Side-chain changes in a minibinder against the Lactobacillaceae PTS fructose transporter subunit IIA

The target is the PTS fructose transporter subunit IIA from Lactobacillaceae.

Target sequence: MTDLLTKAQINTNFSGSDQKEVLTKLANWAVELGIAVNAEQLVKDYQAREQESTTGFGNGIAIPHAKSNNIDHAAILVARGTTAVEWASLDDKPVNVWISLLVPDDQADTHLKLLAKLSRQLIHQDFIQLLQSGSADEIYTRITAIIS

Starting binder: DEEFIKELFEEYKEYMDEEELEIVKEFVKEVLEDYEEDPEIDRESVIRLVKFVFGYVKEEAKEKEQQ

The predicted pose of the binder on its target:
Amino acid sequence: MTDLLTKAQINTNFSGSDQKEVLTKLANWAVELGIAVNAEQLVKDYQAREQESTTGFGNGIAIPHAKSNNIDHAAILVARGTTAVEWASLDDKPVNVWISLLVPDDQADTHLKLLAKLSRQLIHQDFIQLLQSGSADEIYTRITAIIS
Amino acid sequence: DEEFIKELFEEYKEYMDEEELEIVKEFVKEVLEDYEEDPEIDRESVIRLVKFVFGYVKEEAKEKEQQ
Repeated sequence: MTDLLTKAQINTNFSGSDQKEVLTKLANWAVELGIAVNAEQLVKDYQAREQESTTGFGNGIAIPHAKSNNIDHAAILVARGTTAVEWASLDDKPVNVWISLLVPDDQADTHLKLLAKLSRQLIHQDFIQLLQSGSADEIYTRITAIIS
Repeated sequence: DEEFIKELFEEYKEYMDEEELEIVKEFVKEVLEDYEEDPEIDRESVIRLVKFVFGYVKEEAKEKEQQ
């Protein structure tokens, strides 16, 4: 099994001015890392998912995700910025942390399992604080433990 | 609160196949255990979490019907 998360998949100096720019940067990053094949298509995959229902969980955190044949292997990207972006979040607050789940089209059960494991942690204040202010190494260690 | 979440789960069961149902059952059990064990977890956060995951399952079911 390819690792779902490596340290190269965490960026704590991420920036974006709106949702489209953030999704575009996440897609370009996924292609640069070999997770996905076509960045323009991945932006469309992200946007199609956002149009179905918001991925903005709350407390500054969104979980943009996509399941498509454009994705070569399951992976997680973690991005944190200092400027919050409007995301139609469930608590009506903008987001500055993005945990992106990407899975191949034929791994829907894997996607649901990962979404459930990661989102469950978001009711725990120590995990929210780690995402907002922790180091990349601390985030890597904690998320790797959550998904193992 | 626990009864509300269980009623909501029963409402969303029709959108789940057998494998999804097992994943979501375990998720709901774990969330309710967390809520009972940790006094810092507030009710609104738990409701938001459950709706987030159930909403995902409902949207996946819609995509399957459109294929």

All structures and binding effects described here are computed predictions, not measurements.

The first candidate, E60Y in the binder's third helix, is disfavored by the calculation relative to the starting design, our initial template. The glutamate forms a salt bridge with target K67, whereas tyrosine lies against target K67 and A108. A bulky ring is probably a poor substitute for a flexible polar side chain beside that lysine.

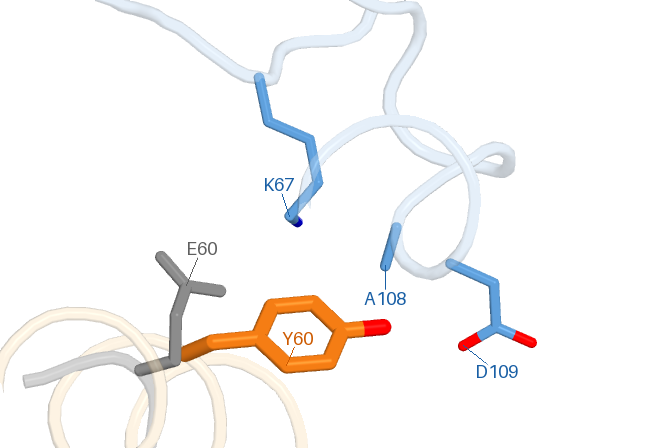
E60Y near target K67, A108 and D109, with the old side chain in gray, the new one in orange and target residues in blue. Throughout, dashed lines are the polar contacts of just the one model drawn; the text counts only contacts that most of the models share.

Q66N, near the binder's C-terminus, makes no appreciable difference. Neither amide keeps up any contact with the target, so shortening the side chain has little to act on. The template keeps Q66.

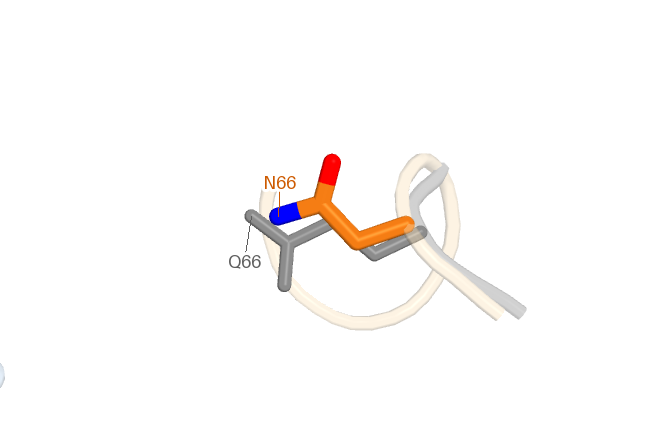
Q66N, with no target residue close enough to be drawn.

E63K, in the third helix, is favored by the calculation. The glutamate only grazes target K67, while lysine rests against target E52 and forms a salt bridge with it. Binder E59, and now E60 too, sit near that same acidic residue, so a positive charge plausibly relieves an overly negative patch. This candidate becomes the template.

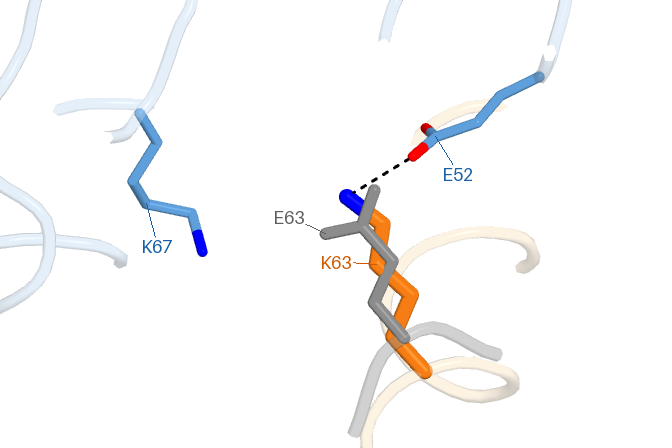
E63K with target E52 and K67.

The calculation disfavors E20F, in the second helix. The glutamate touches target L112, and phenylalanine extends that contact to target A108 and D109. Elsewhere, binder F27 loses contact with target R120 and binder R48 stops leaning on target F57, though binder V31 reaches R120. The ring may be gaining local contact at the expense of the wider fit, and E20 stays.

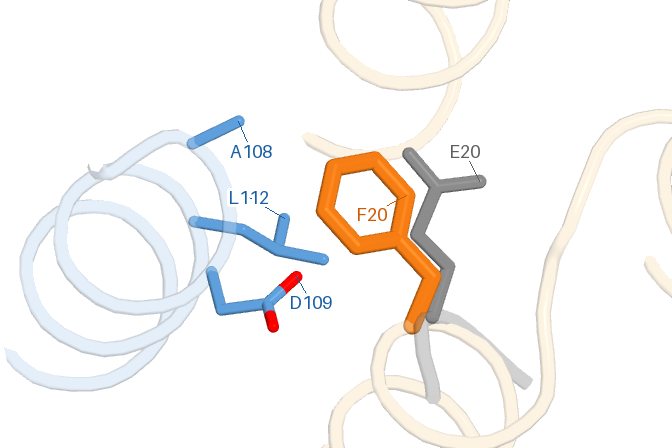
E20F with target A108, D109 and L112.

With E59R, in the third helix, the prediction is essentially unchanged. Arginine replaces the like-charge pairing with target E52 by a salt bridge and adds a hydrogen bond to target S53. It also brings its positive charge close to target R49, which may offset those gains. The template is retained.

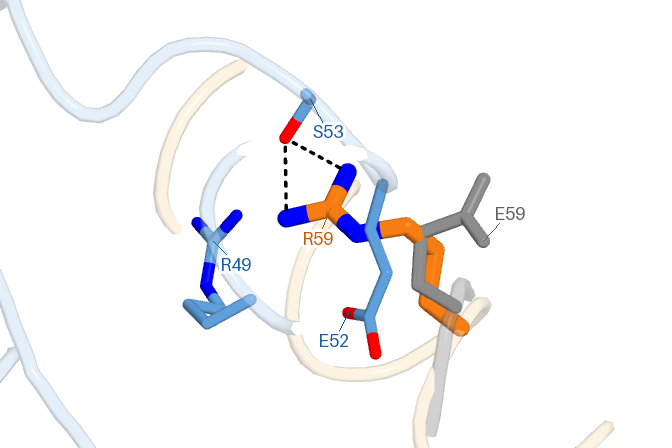
E59R with target R49, E52 and S53.

F52R is strongly disfavored. From the middle of the third helix, the binder's phenylalanine sits among target T55, F57, I63, L90 and S119. Arginine finds hydrogen bonds to the backbone of target T54 and G56 but gives up I63 and S119, and binder S45 loses contact with target I123. The likely trouble is placing a charge in a largely hydrophobic pocket that suits an aromatic ring. F52 is kept.

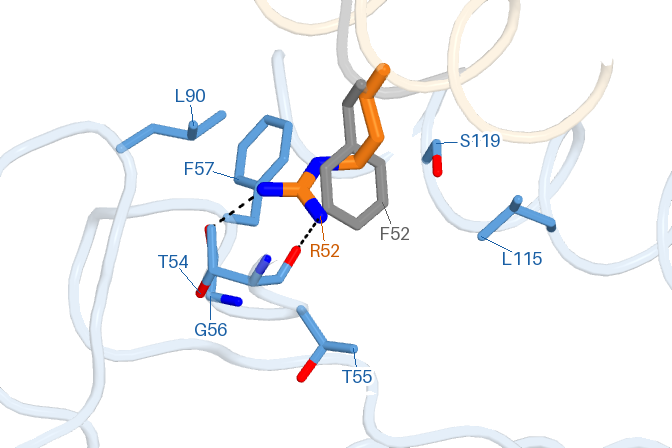
F52R with target T54, T55, G56, F57, L90, L115 and S119.

Trimming the third helix with V57A is disfavored by the calculation. Valine nestles against target L112, which alanine can hardly reach. New contacts from binder V53 to target A116 and binder Y56 to target H65 apparently do not make up for the lost hydrophobic cover, so the valine stays.

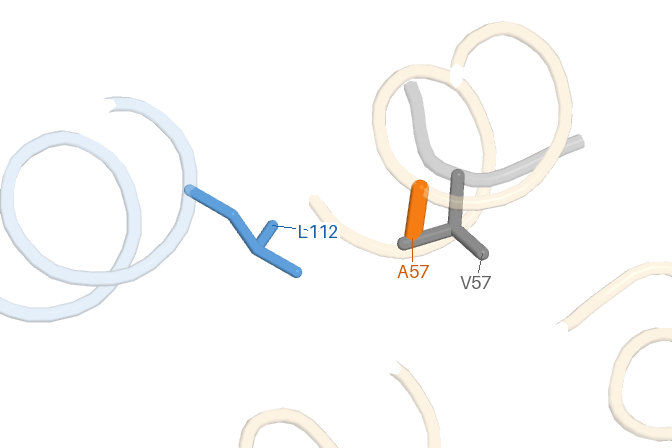
V57A with target L112.

I41E, in the loop between the second and third helices, is heavily disfavored. Isoleucine makes a nonpolar contact with target I123, whereas glutamate only brushes I123 and H124. Binder D34 also loses its hydrogen bond and contact with target H124, and binder F27 comes off target R120. This suggests that I41 anchors this end of the interface, and it remains in the template.

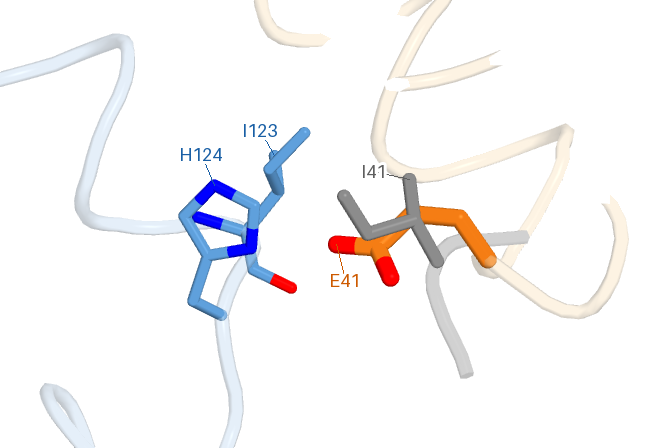
I41E with target I123 and H124.

The calculation favors L49S, in the third helix. Leucine touches target F57, S119, R120 and I123; serine keeps only the F57 side-chain contact and hydrogen bonds to the backbone of target S119. Meanwhile, the second helix picks up contacts, with binder V24, F27 and V31 meeting target L112, S119 and R120, respectively. A smaller residue may let that helix settle against the target while supplying a polar bond of its own. The template now carries both E63K and L49S.

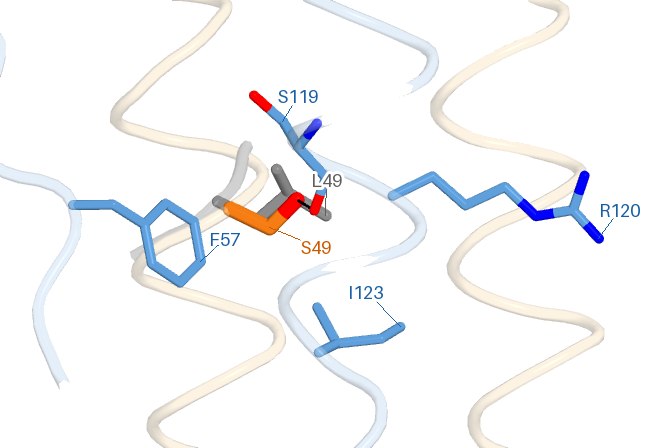
L49S with target F57, S119, R120 and I123.

Tried on this new template, E20F is again disfavored. As before, the ring touches target A108 and D109 in addition to L112. This time binder V24 loses its contact with L112, and binder D17 ends up near the like-charged target D109. The side effects differ between the two attempts, so the cause is uncertain, but the extra aromatic contact helps in neither. E20 is retained.

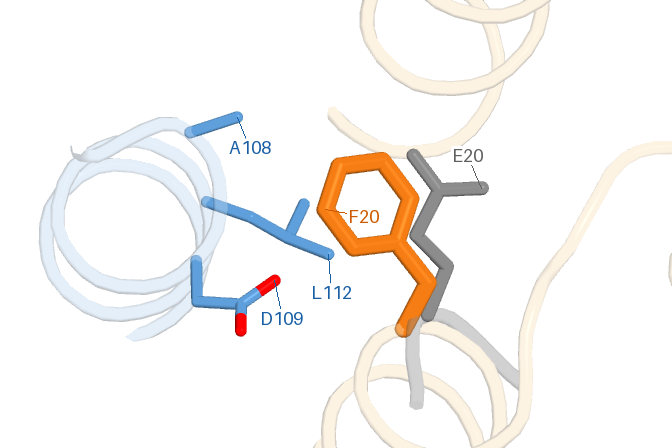
E20F on the serine-containing template, with target A108, D109 and L112.

E60Q comes out about level with the template and is not adopted. Glutamine gives up the salt bridge to target K67, but turns the like-charge encounter with target E52 into a hydrogen bond, and the two effects may cancel. Set beside E60Y, this suggests that a flexible polar side chain matters more here than the salt bridge itself, although the two changes were made on different templates.

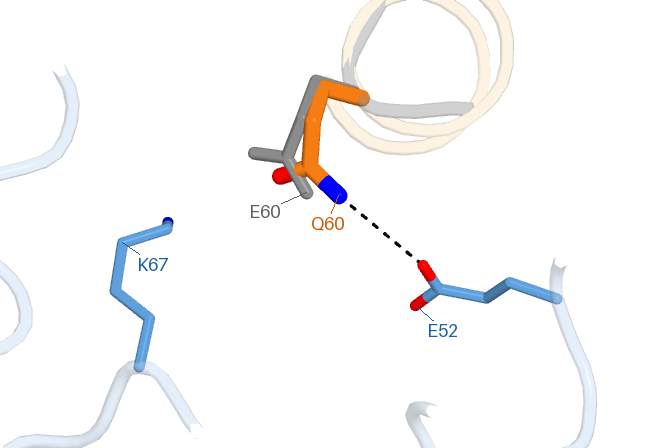
E60Q with target E52 and K67.

The calculation is indifferent to S45A, early in the third helix. Serine and alanine both rest against target I123, so the hydroxyl seems dispensable for this contact. The template keeps serine.

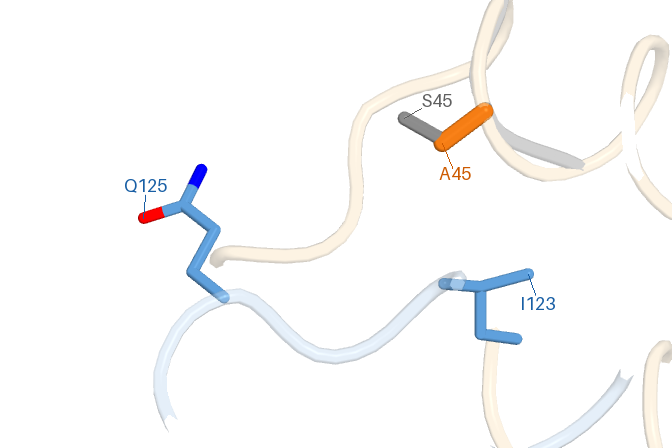
S45A with target I123 and Q125.

R48K, a turn further along the helix, is neither favored nor disfavored. Arginine hydrogen bonds to target N59 and the backbone of target F57, and touches target L90. Lysine keeps the N59 bond and the L90 contact, and lies against F57 instead of bonding to its backbone. Either long, basic side chain appears to serve, and R48 stays.

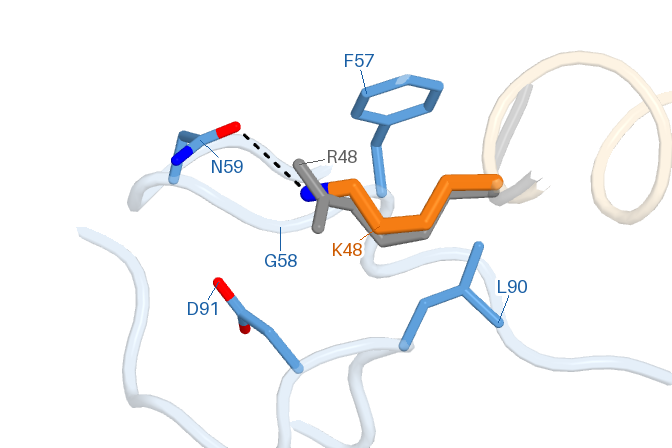
R48K with target F57, G58, N59, L90 and D91.

F52Y also leaves the prediction about where it was. Tyrosine preserves the ring's contacts with target T55, F57, I63, L90 and L115, and adds a hydrogen bond to the T55 backbone. That bond may merely repay the cost of taking a hydroxyl out of water. Together with F52R, this points to the uncharged aromatic ring as the important feature. The change is not carried forward.

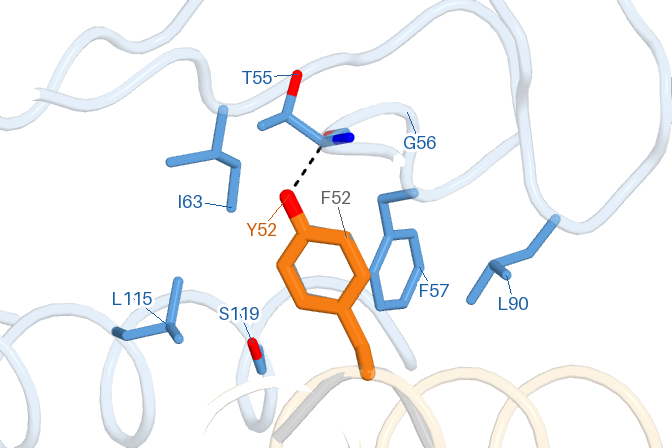
F52Y with target T55, G56, F57, I63, L90, L115 and S119.

For V24N, in the second helix, the calculation shows no clear preference. Valine touches target L112, and asparagine scarcely does. Unlike the V57 contact with the same leucine, this one seems to be peripheral. The template keeps valine.

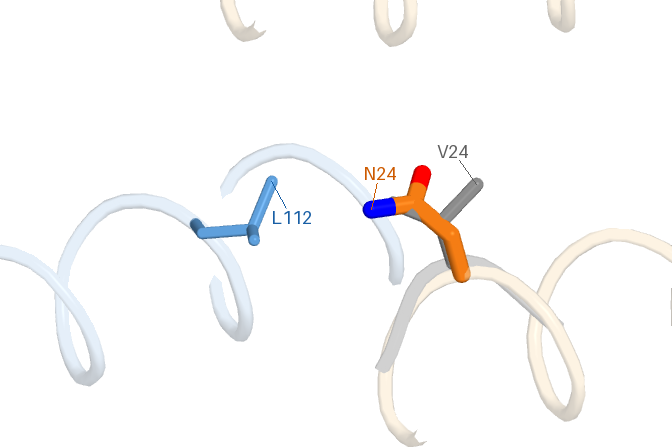
V24N with target L112.

E59Q has little effect on the prediction. Glutamine removes the negative charge beside target E52 and stays against that residue, but loses contact with target S53. With binder K63 already paired to E52, there may be little repulsion left to relieve. E59 remains.

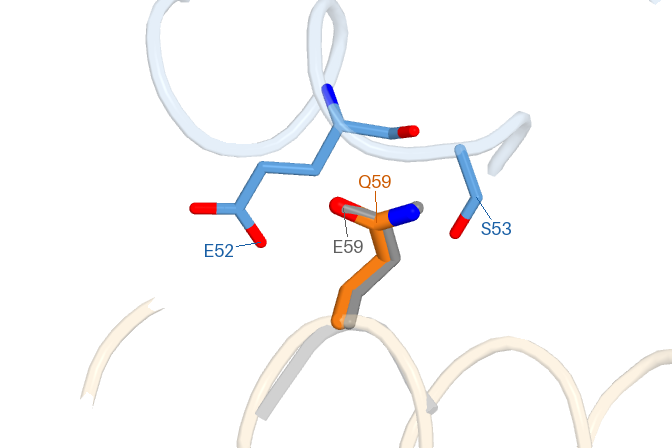
E59Q with target E52 and S53.

S49D is disfavored by the calculation. Serine touches target F57 and bonds to the backbone of target S119; aspartate touches F57, S119 and I123 and still hydrogen bonds to S119. However, binder F27 loses its S119 contact and binder R48 its bond to target N59. A carboxylate between hydrophobic residues is probably costly, and its size may bring back some of the crowding suspected with leucine. Serine is kept.

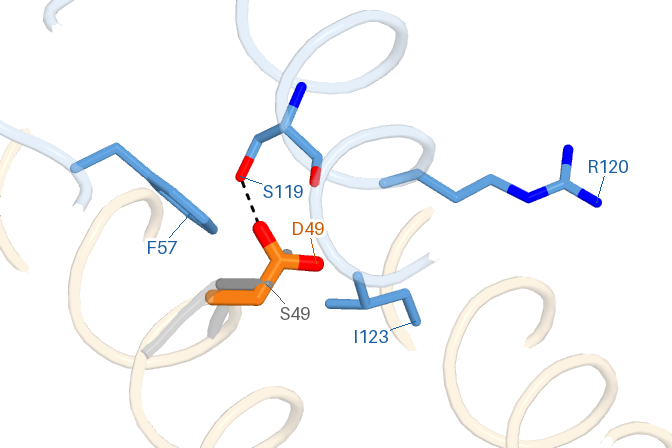
S49D with target F57, S119, R120 and I123.

E59M is a neutral change in the calculation, and the template stands. Methionine lies along target R49 and E52, where glutamate touches E52 and S53. Acidic, basic, amide and hydrophobic side chains have now all fared about equally here, so binder position 59 seems to contribute little that is specific.

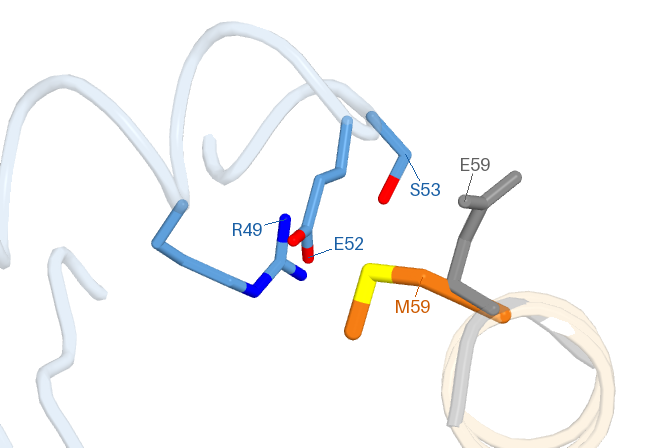
E59M with target R49, E52 and S53.

The calculation strongly disfavors V31F, in the second helix. Valine touches target R120, and phenylalanine reaches target I123 as well, while binder D38 gains a hydrogen bond to target H124. But binder V24 loses target L112, binder F27 loses target S119, and binder R48 no longer bonds to target N59. The ring probably acts as a wedge, undoing part of the fit that came with L49S. The change is dropped.

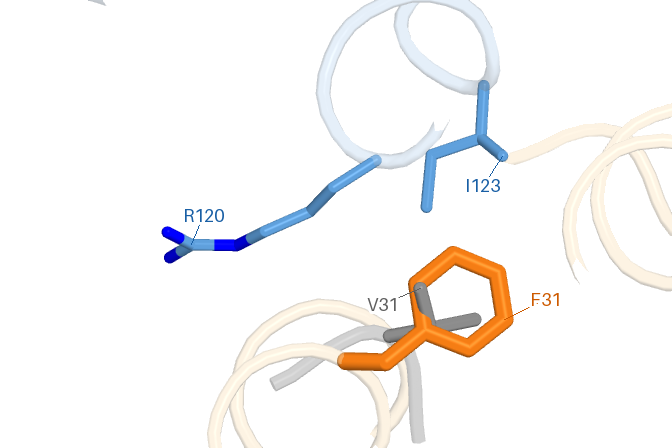
V31F with target R120 and I123.

The best design is therefore the starting binder with E63K and L49S. The calculation favors it over the start by a wide margin and models its interface with confidence.

Final binder: DEEFIKELFEEYKEYMDEEELEIVKEFVKEVLEDYEEDPEIDRESVIRSVKFVFGYVKEEAKKKEQQ

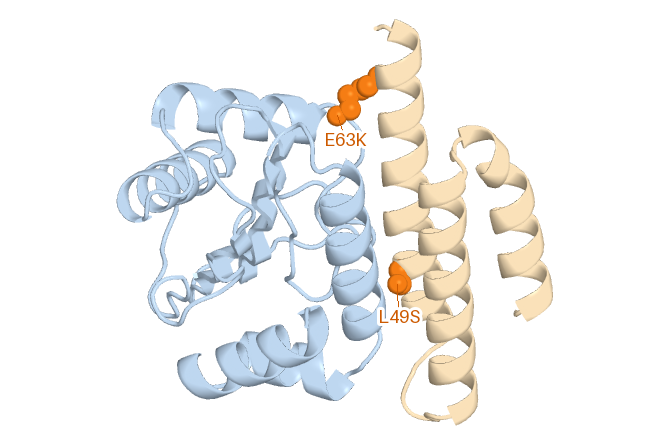
The final complex, with the target in pale blue, the binder in pale orange and the side chains that differ from the start as orange spheres.

For this target, the predictions favor a few well-placed hydrophobic anchors. Binder position 52 wants an aromatic ring, phenylalanine or tyrosine, in the pocket formed by target T55, F57, I63, L90 and L115. Position 41 wants a nonpolar side chain such as isoleucine against target I123, and position 57 needs enough hydrophobic bulk to reach target L112. Binder I23, F27 and Y56 also line the modelled interface, and E30 and D34 form salt bridges with target R120, but none of these was varied.

Among the polar positions, the predictions favor a small, uncharged serine at binder 49, beside target F57 and S119, and a lysine at 63 to pair with target E52. Position 48 accepts arginine or lysine, and 60 accepts glutamate or glutamine. Positions 24, 45, 59 and 66 tolerate the substitutions tried.

The predictions argue against arginine at binder 52, acids at 41 or 49, alanine at 57, and aromatic rings at 20, 31 or 60. Those rings each touch more of the target and are still disfavored, so judge a side chain by how well it lets the whole interface fit.